# Editing a minibinder against a Vairimorpha apoptosis-related protein

A phenylalanine in the loop-like tail of the target, a cell apoptosis-related protein from Vairimorpha, offers a large nonpolar surface amid charged residues. Every structure and outcome here is a computed prediction, and none comes from an experiment.

Target: MSNENKNDEILRQILDDRSYSSFGNLKHLNKDKFLKLQDMILEYYNTEHKRISYCEYLNIINKLEELTYKSEIRFKRKNDMFDLSDIE

Starting minibinder: SLEEELEEERENERIEARLILALRELASLVRAAIAVEKAGGDGSEAAERLEAMMQATVEEIKRLLRQLKGDDEQFRRFIINNLREILDQYANN

The predicted pose of the binder on its target:
Amino acid sequence: MSNENKNDEILRQILDDRSYSSFGNLKHLNKDKFLKLQDMILEYYNTEHKRISYCEYLNIINKLEELTYKSEIRFKRKNDMFDLSDIE
Amino acid sequence: SLEEELEEERENERIEARLILALRELASLVRAAIAVEKAGGDGSEAAERLEAMMQATVEEIKRLLRQLKGDDEQFRRFIINNLREILDQYANN
């Protein structure tokens, strides 16, 4: 059984139907975000040891979006600090 | 004159050495700034000082590059590529 199939089987057991459907749709829309969200859901489950409600699922998505936004802002700020066009 | 050409070459060699040292300094500052951020020091006075020192070092590198004489495009490209790489390390962390 592949690692992806094993993770999918686990997620089907710990997410409710609505969360699992939303999560599956993300796989086709944004693979990178899907993989990051999968890791966050599994980490949350390993800590809480309980099935994840739709509200908890949405909170995890919101956390991922917040982290992504903060990372993008940080990159842009740092990248904009230095302009090398006068020597390139 | 031959004496002028020799002195120009010696000055150029000194500028090249200073450029290498400035790159090393910049790399050290970038590592320190990343370490401060990982420790939760984002936006702190220490982080701001490190970023100011990085900007000053980049401006010194630019000044030194403008002082270089001769047509050693390989050396200029080496410096600029390393400068870009170090700054990319900072932006991506």
């Amino acid at each position: 059984m592949s690692n992806e199939n094993k993770n999918d089987e686990i997620l089907r057991q710990i997410l409710d139907d609505r969360s699992y459907s939303s999560f599956g749709n993300l796989k086709h829309l944004n693979k990178d975000k899907f993989l990051k969200l999968q890791d966050m859901i599994l980490e949350y489950y390993n800590t809480e040891h309980k099935r994840i409600s739709y509200c908890e699922y949405l909170n995890i998505i919101n956390k991922l979006e917040e982290l992504t936004y903060k990372s993008e802002i940080r990159f842009k700020r740092k990248n904009d600090m230095f302009d090398l066009s006068d020597i390139e | 004159s031959l004496e002028e050409e020799l002195e120009e070459e010696r000055e150029n060699e000194r500028i090249e050495a200073r450029l290498i040292l400035a790159l090393r300094e910049l790399a050290s500052l970038v590592r320190a700034a990343i370490a401060v951020e990982k420790a939760g020091g984002d936006g702190s006075e220490a982080a701001e000082r490190l970023e100011a020192m990085m900007q000053a070092t980049v401006e010194e590198i630019k000044r030194l590059l403008r002082q270089l004489k001769g047509d050693d495009e390989q050396f200029r490209r080496f410096i600029i590529n390393n400068l870009r790489e170090i700054l990319d390390q900072y932006a991506n962390n």

That residue is target Phe82, against which the binder packs Met54, Gln55 and Val58 from helix 2 and Leu87 from helix 3. Around it, binder Glu37, Glu51, Lys62 and Arg84 form salt bridges with target Lys78, Arg77, Asp86 and Glu88, respectively. Each trial edits the parent, the best design so far, and is compared with it. Edits and helix numbers always refer to the binder.

## 1. Glu13Gln, Ile20Phe, Arg24His

These helix 1 edits are predicted to be tolerated, with little change in rank, and the parent stays. None of the positions holds a steady contact before or after, so the new side chains probably have nothing to act on in this pose.

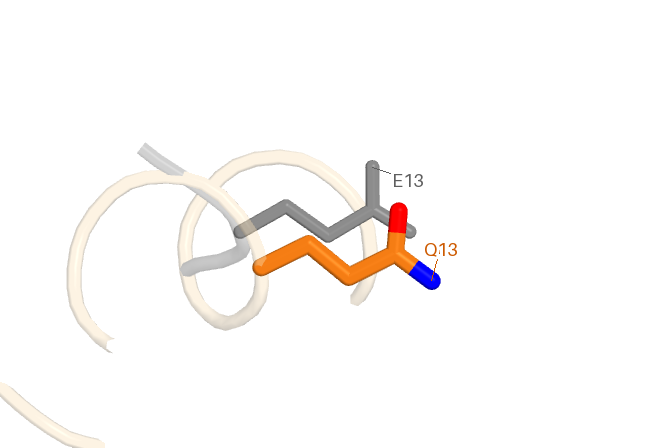
Glu13Gln, with the old side chain gray and the new one orange; target residues, blue in close-ups, are too distant to be drawn. The close-ups each come from a single predicted structure, whose polar contacts are dashed; some don't hold up in repeat predictions, and the text doesn't count them.

## 2. Ala91Pro, Asn93Ser

This pair is predicted to be very damaging and is dropped. Ala91, ending helix 3, rests against target Phe75, Lys78 and Asn79, while the terminal Asn93 grazes target Arg74 and Lys78. The variant cannot be placed reliably on the target. Proline lacks a backbone hydrogen-bond donor and may distort the helix, though its effect is not isolated.

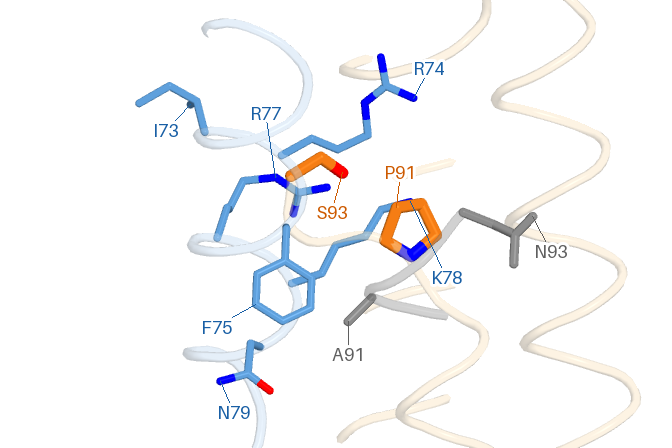
Ala91Pro and Asn93Ser laid onto the earlier pose, near target Arg74, Phe75, Lys78 and Asn79.

## 3. Ile20Phe, Gln74Leu

The variant ranks better and becomes the parent. Both positions previously lacked steady contacts. In a shifted pose, Phe20 on helix 1 lies against target Asn25 and Leu29, and Leu74 on helix 3 against target Leu58, Asn59 and Asn62. Binder Glu16 gains a salt bridge to target Arg18 and a hydrogen bond to target Tyr54, and binder Leu23 reaches target Leu29. Binder Glu51 and Asn92 lose target Arg77 and Phe75.

Covering nonpolar surface on the target's helices plausibly favors this pose. Phe20 made no steady contact in trial 1, so it may need Leu74.

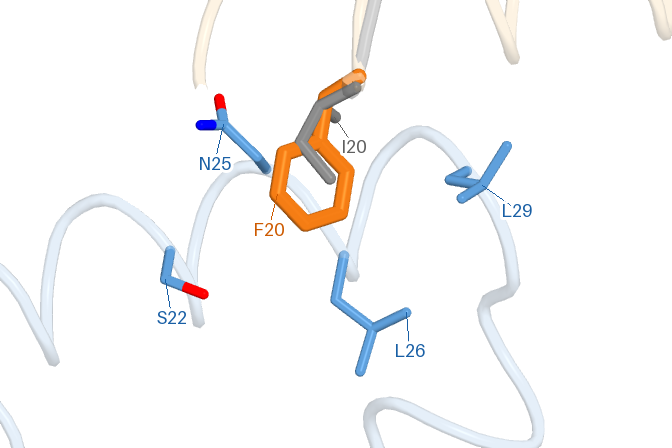
Ile20Phe, with the old binder laid onto the new pose, beside target Ser22, Asn25, Leu26 and Leu29.

## 4. Ala27Asn, Tyr90Trp

Predicted affinity is lower, and neither edit is kept. Asn27 on helix 1 brushes target Leu29, where alanine had no steady contact. On helix 3, Trp90 keeps tyrosine's backbone hydrogen bond to target Lys78 and its packing on target Lys78 and Met81, and adds target Phe82. These contacts do not explain the decline.

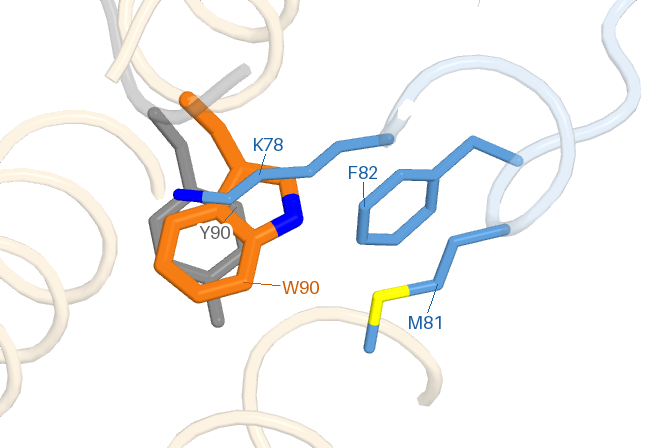
Tyr90Trp beside target Lys78, Met81 and Phe82.

## 5. Ala27Asn, Arg66Lys, Asp72Ala

Together these are predicted to stabilize the complex, and all are carried forward. On helix 2, Lys66 forms a salt bridge with target Asp86, which arginine only grazed. Loop residue 72 gives up faint contacts with target Arg18, Tyr54 and Leu58. Asn27 again brushes target Leu29, and binder Phe20 extends to target Ser22. The new charge pair is a plausible contributor, but the credit cannot be divided.

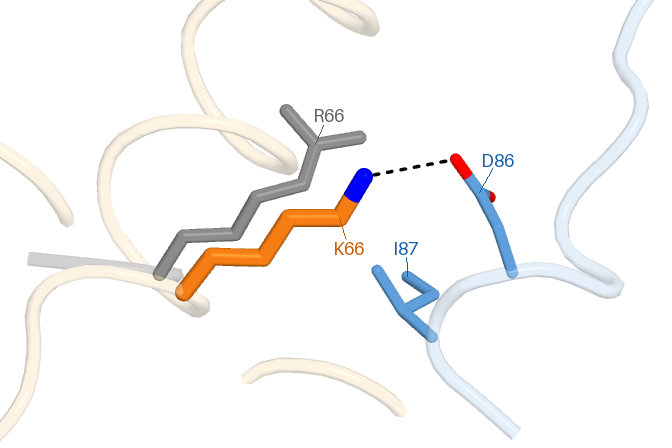
Arg66Lys beside target Asp86 and Ile87.

## 6. Asn12Gln, Phe20Leu

These helix 1 edits rank far worse and are discarded. Gln12 loses asparagine's slight touch on target Arg18. Leu20 retains target Ser22 and Asn25 but falls short of target Leu29, and binder Arg24's new hydrogen bond and packing with target Asn25 do not compensate. The larger, flat ring may be needed to span this patch.

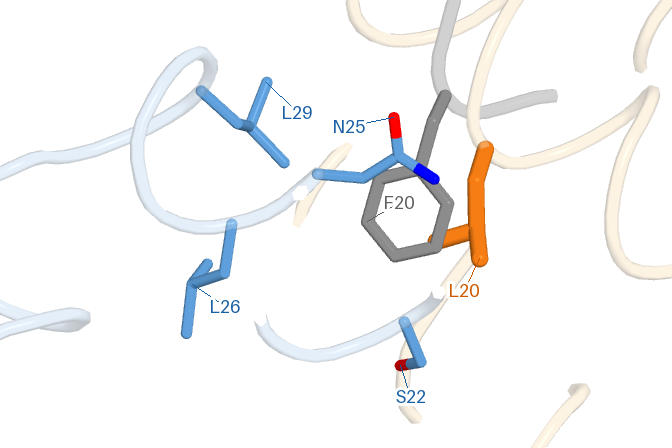
Phe20Leu beside target Ser22, Asn25, Leu26 and Leu29.

## 7. Glu13Gln

This single helix 1 edit is predicted to be advantageous and enters the parent. Glutamine lies against target Arg18 just as glutamate did, while binder Asn93 loses a backbone hydrogen bond to target Lys78. The contacts do not account for the gain. Unlike in trial 1, however, the position now sits in the interface.

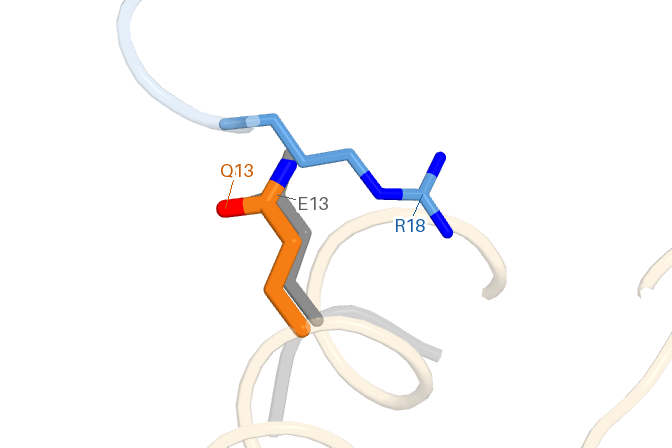
Glu13Gln beside target Arg18.

## 8. Glu9Leu, Leu74Arg, Glu85Ile

The set is predicted to destabilize the complex severely and is rejected. Glu9 on helix 1 had a salt bridge with target Arg18. On helix 3, Leu74 covered target Leu58 and Asn62, and Glu85 paired with target Lys33, despite lying near the like charge of target Glu65.

No replacement holds a steady contact. The pose shifts, binder Gln13 and Glu16 lose their partners, and the starting contacts with target Arg77 and Phe75 return. Removing charge pairs while putting a charge on a nonpolar patch probably releases the target's helices.

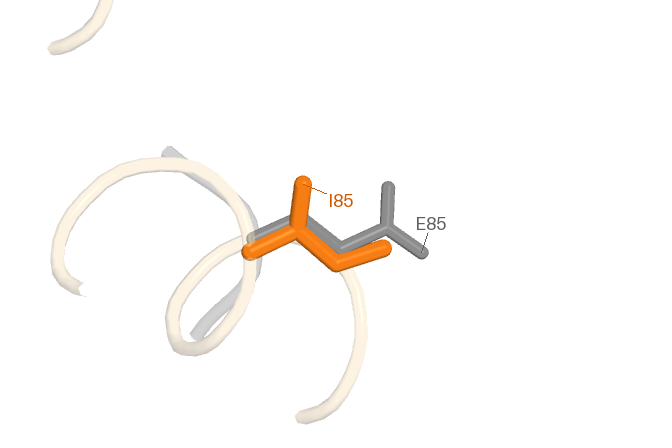
Glu85Ile, with the old binder laid onto the new pose and no target residue near enough to draw.

## 9. Tyr90Trp

On its own, this helix 3 edit ranks worse, so tyrosine stays. Tyrosine packs against target Lys78; tryptophan adds a backbone hydrogen bond to it and reaches target Met81. As in trial 4, extra contact brings no benefit, and the bulkier ring may simply fit less comfortably.

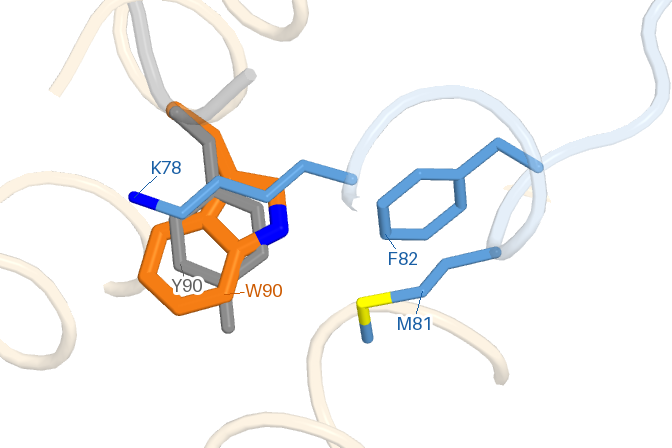
Tyr90Trp beside target Lys78, Met81 and Phe82.

## 10. Glu9Lys, Glu16Tyr, Val58Thr

Predicted affinity is much lower, and the parent stands. Both helix 1 salt bridges to target Arg18 vanish, along with the hydrogen bond from position 16 to target Tyr54. Thr58 on helix 2 still meets target Phe82, as valine did. The pose slips back toward target Arg77 and Phe75, while binder Gln13 loses target Arg18 and binder Phe20 loses target Ser22 and Asn25. The acids likely anchor helix 1, and lysine would be expected to repel the arginine.

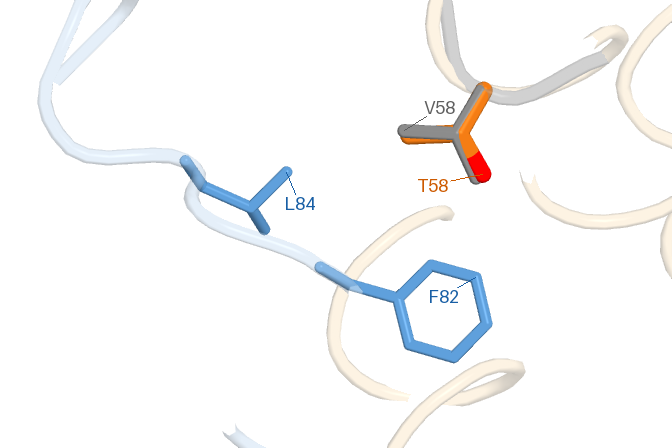
Val58Thr, with the old binder laid onto the new pose, beside target Phe82 and Leu84.

## 11. Gln55Leu

This helix 2 edit is predicted to be damaging and is not kept. Leucine preserves the packing against target Met81 and Phe82 but cannot make glutamine's hydrogen bond to the Met81 backbone. A loop leaves backbone groups exposed, which likely explains why an amide suits this spot.

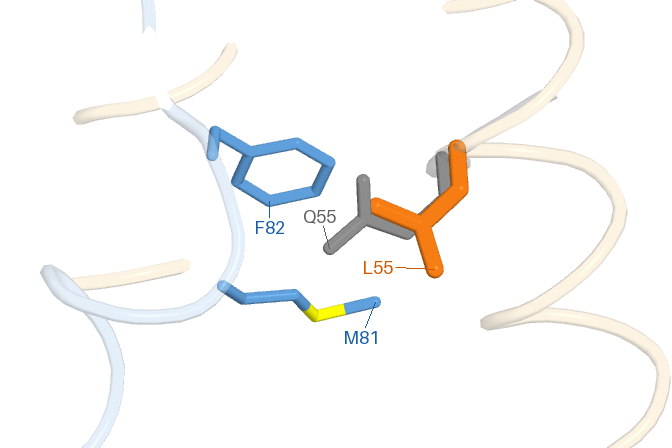
Gln55Leu beside target Met81 and Phe82.

## 12. Phe20Gln, Ile86Phe

The variant ranks far worse and is set aside. In the parent, Phe20 on helix 1 spans target Ser22, Asn25 and Leu29, and Ile86 on helix 3 just reaches that leucine. The variant yields no dependable pose. Losing the ring would fit trial 6, but crowding at position 86 could also be responsible.

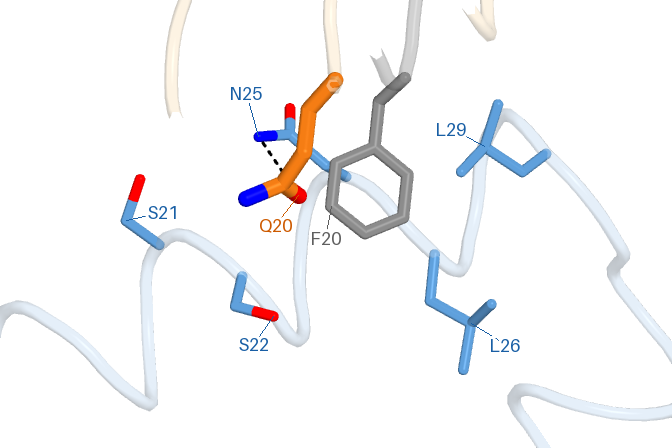
Phe20Gln beside target Ser21, Ser22, Asn25, Leu26 and Leu29.

## 13. Glu48Lys, Asn82Thr

Predicted affinity is higher, and both edits join the parent. Position 48 on helix 2 has no steady contact either way. On helix 3, Thr82 stays against target Leu29 but gives up asparagine's hydrogen bond to target Lys33. Binder Arg24 and Asn27 gain hydrogen bonds to target Asn25 and the His28 backbone, respectively, and binder Asn81 replaces Phe78 against target Glu65. Threonine's methyl group may suit the leucine, though neither edit is tested alone.

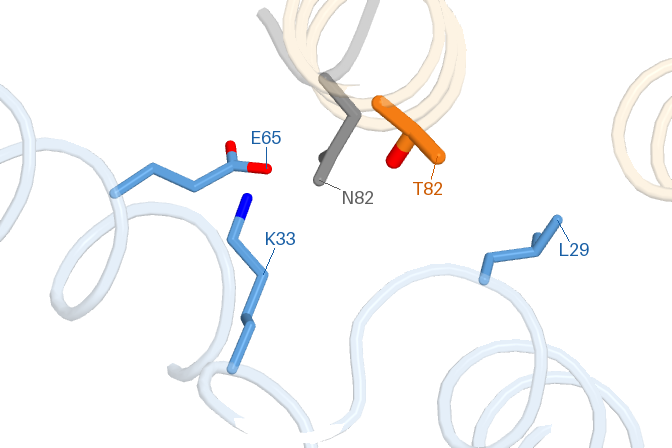
Asn82Thr beside target Leu29, Lys33 and Glu65.

## 14. Gln13Glu, Arg24Ile

This helix 1 pair is predicted to be tolerated, without displacing the parent. Glu13 still lies against target Arg18. Ile24 keeps target Leu29 but loses arginine's packing on target His28 and hydrogen bond to target Asn25. That bond appears dispensable, and the contacts do not show why reversing trial 7 costs nothing evident here.

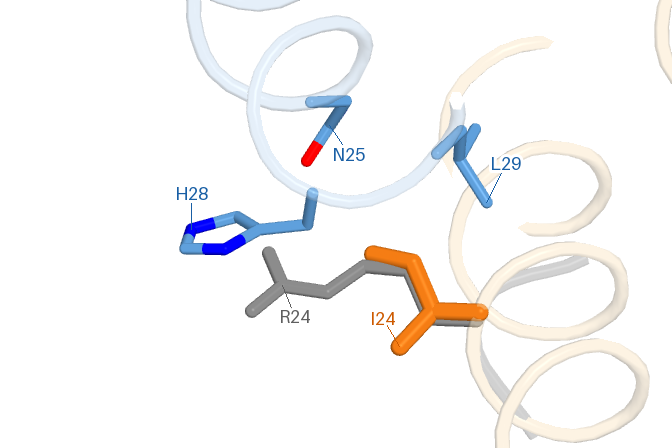
Arg24Ile beside target Asn25, His28 and Leu29.

## 15. Phe78Tyr, Asp88Asn

These helix 3 edits are predicted to destabilize the complex greatly and are dropped. Phe78 sits against target Leu26 and Ile61, whereas tyrosine retains only Ile61. Asn88 grazes target Arg74, where aspartate had no steady partner. A hydroxyl pushed into a nonpolar site is the likelier cause, though unproven.

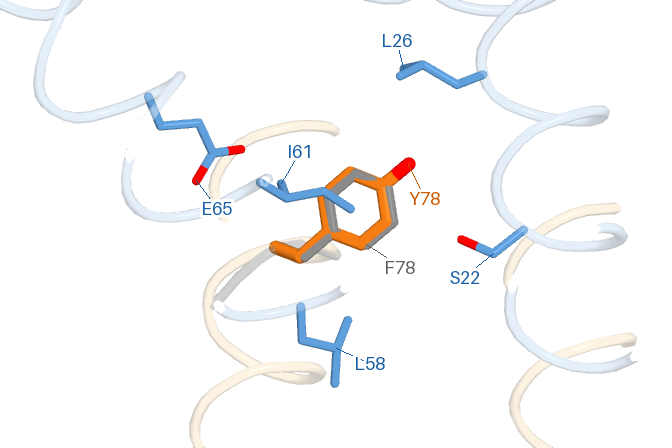
Phe78Tyr beside target Ser22, Leu26, Leu58, Ile61 and Glu65.

## 16. Arg24Met, Ala46Glu

The variant ranks about level with the parent, which stays. Met24 on helix 1 loses the hydrogen bond to target Asn25 but packs along target Asn25, His28 and Leu29. Position 46 on helix 2 remains without steady contact. As in trial 14, a nonpolar chain seems an adequate substitute for arginine.

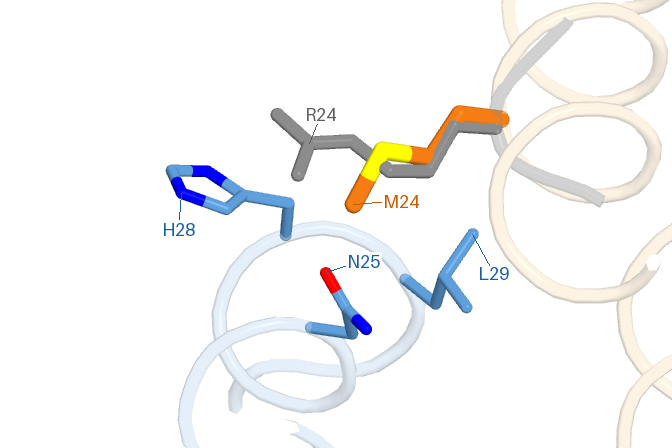
Arg24Met beside target Asn25, His28 and Leu29.

## 17. Arg24Asp, Leu83Phe, Leu87Met

The combination ranks worse and is not carried forward. Asp24 on helix 1 hydrogen-bonds to target His28 but leaves target Asn25 and Leu29. On helix 3, Phe83 adds target Phe82 to its contact with target Leu84, while Met87 keeps Phe82 and loses Leu84.

Binder Glu51 and Gln55 lose their packing and hydrogen bond with target Met81, and binder Lys66 its salt bridge. New packing on target Leu29 and Ile87 does not compensate. Reshaping the surface beneath the target's tail may unsettle these contacts.

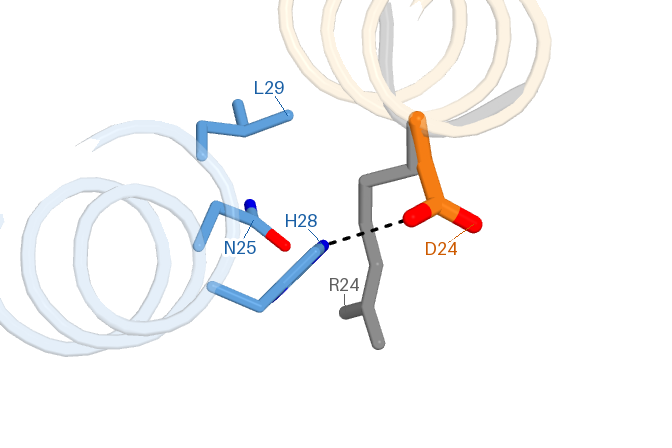
Arg24Asp beside target Asn25, His28 and Leu29.

## 18. Gln55Leu, Leu74Tyr, Phe78Leu

These edits are predicted to be highly damaging and are rejected. Leu55 on helix 2 packs against target Met81 and Phe82 but again lacks the backbone hydrogen bond. On helix 3, Tyr74 loses target Leu58 and Asn62, and Leu78 loses target Leu26 and Ile61. The pose shifts toward target Arg77 and Phe75, and binder Glu9, Gln13 and Glu16 leave target Arg18. The decline exceeds that of Gln55Leu alone, suggesting that side-chain shape matters at 74, 78 or both.

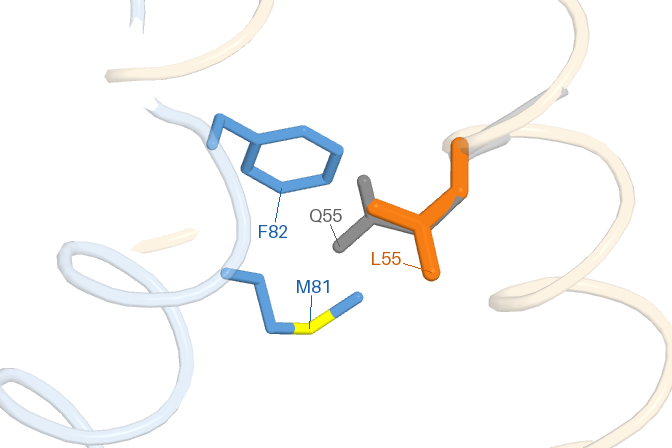
Gln55Leu, with the old binder laid onto the new pose, beside target Met81 and Phe82.

## The resulting design

The best design comes from trial 13. It ranks far better than the start and has a confidently predicted interface. It carries Glu13Gln, Ile20Phe, Ala27Asn, Glu48Lys, Arg66Lys, Asp72Ala, Gln74Leu and Asn82Thr.

Final minibinder: SLEEELEEERENQRIEARLFLALRELNSLVRAAIAVEKAGGDGSEAAKRLEAMMQATVEEIKRLLKQLKGDAELFRRFIINTLREILDQYANN

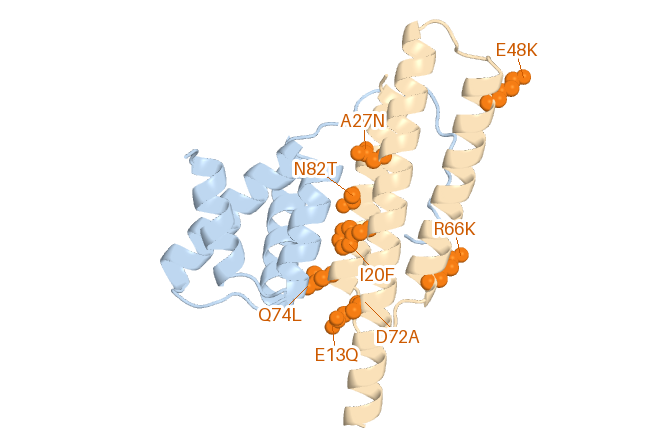
The final complex, with the target pale blue, the binder pale orange and side chains that differ from the start as orange spheres.

## What this target wants

The predictions favor a binder that holds both the target's tail and its helices. Along the tail, binder Met54, Val58, Leu83 and Leu87 provide a nonpolar bed for target Phe82 and Leu84. Binder Gln55 supplies an amide for the target's backbone, Lys62 and Lys66 pair with target Asp86, and tyrosine is preferred to tryptophan at 90.

On the target's helices, the favored binder residues are Phe20 over target Leu29, Leu74 over target Leu58, and Phe78 against target Leu26 and Ile61. Acids at binder positions 9 and 16 complement target Arg18, with glutamine at 13. Position 24 is more permissive, accepting arginine, isoleucine or methionine.

The predictions argue most directly against leucine at 55 and tryptophan at 90, each tested alone. Combined edits also caution against removing the acids facing target Arg18, replacing the ring at 20 or 78, putting arginine or tyrosine at 74, and placing proline at 91.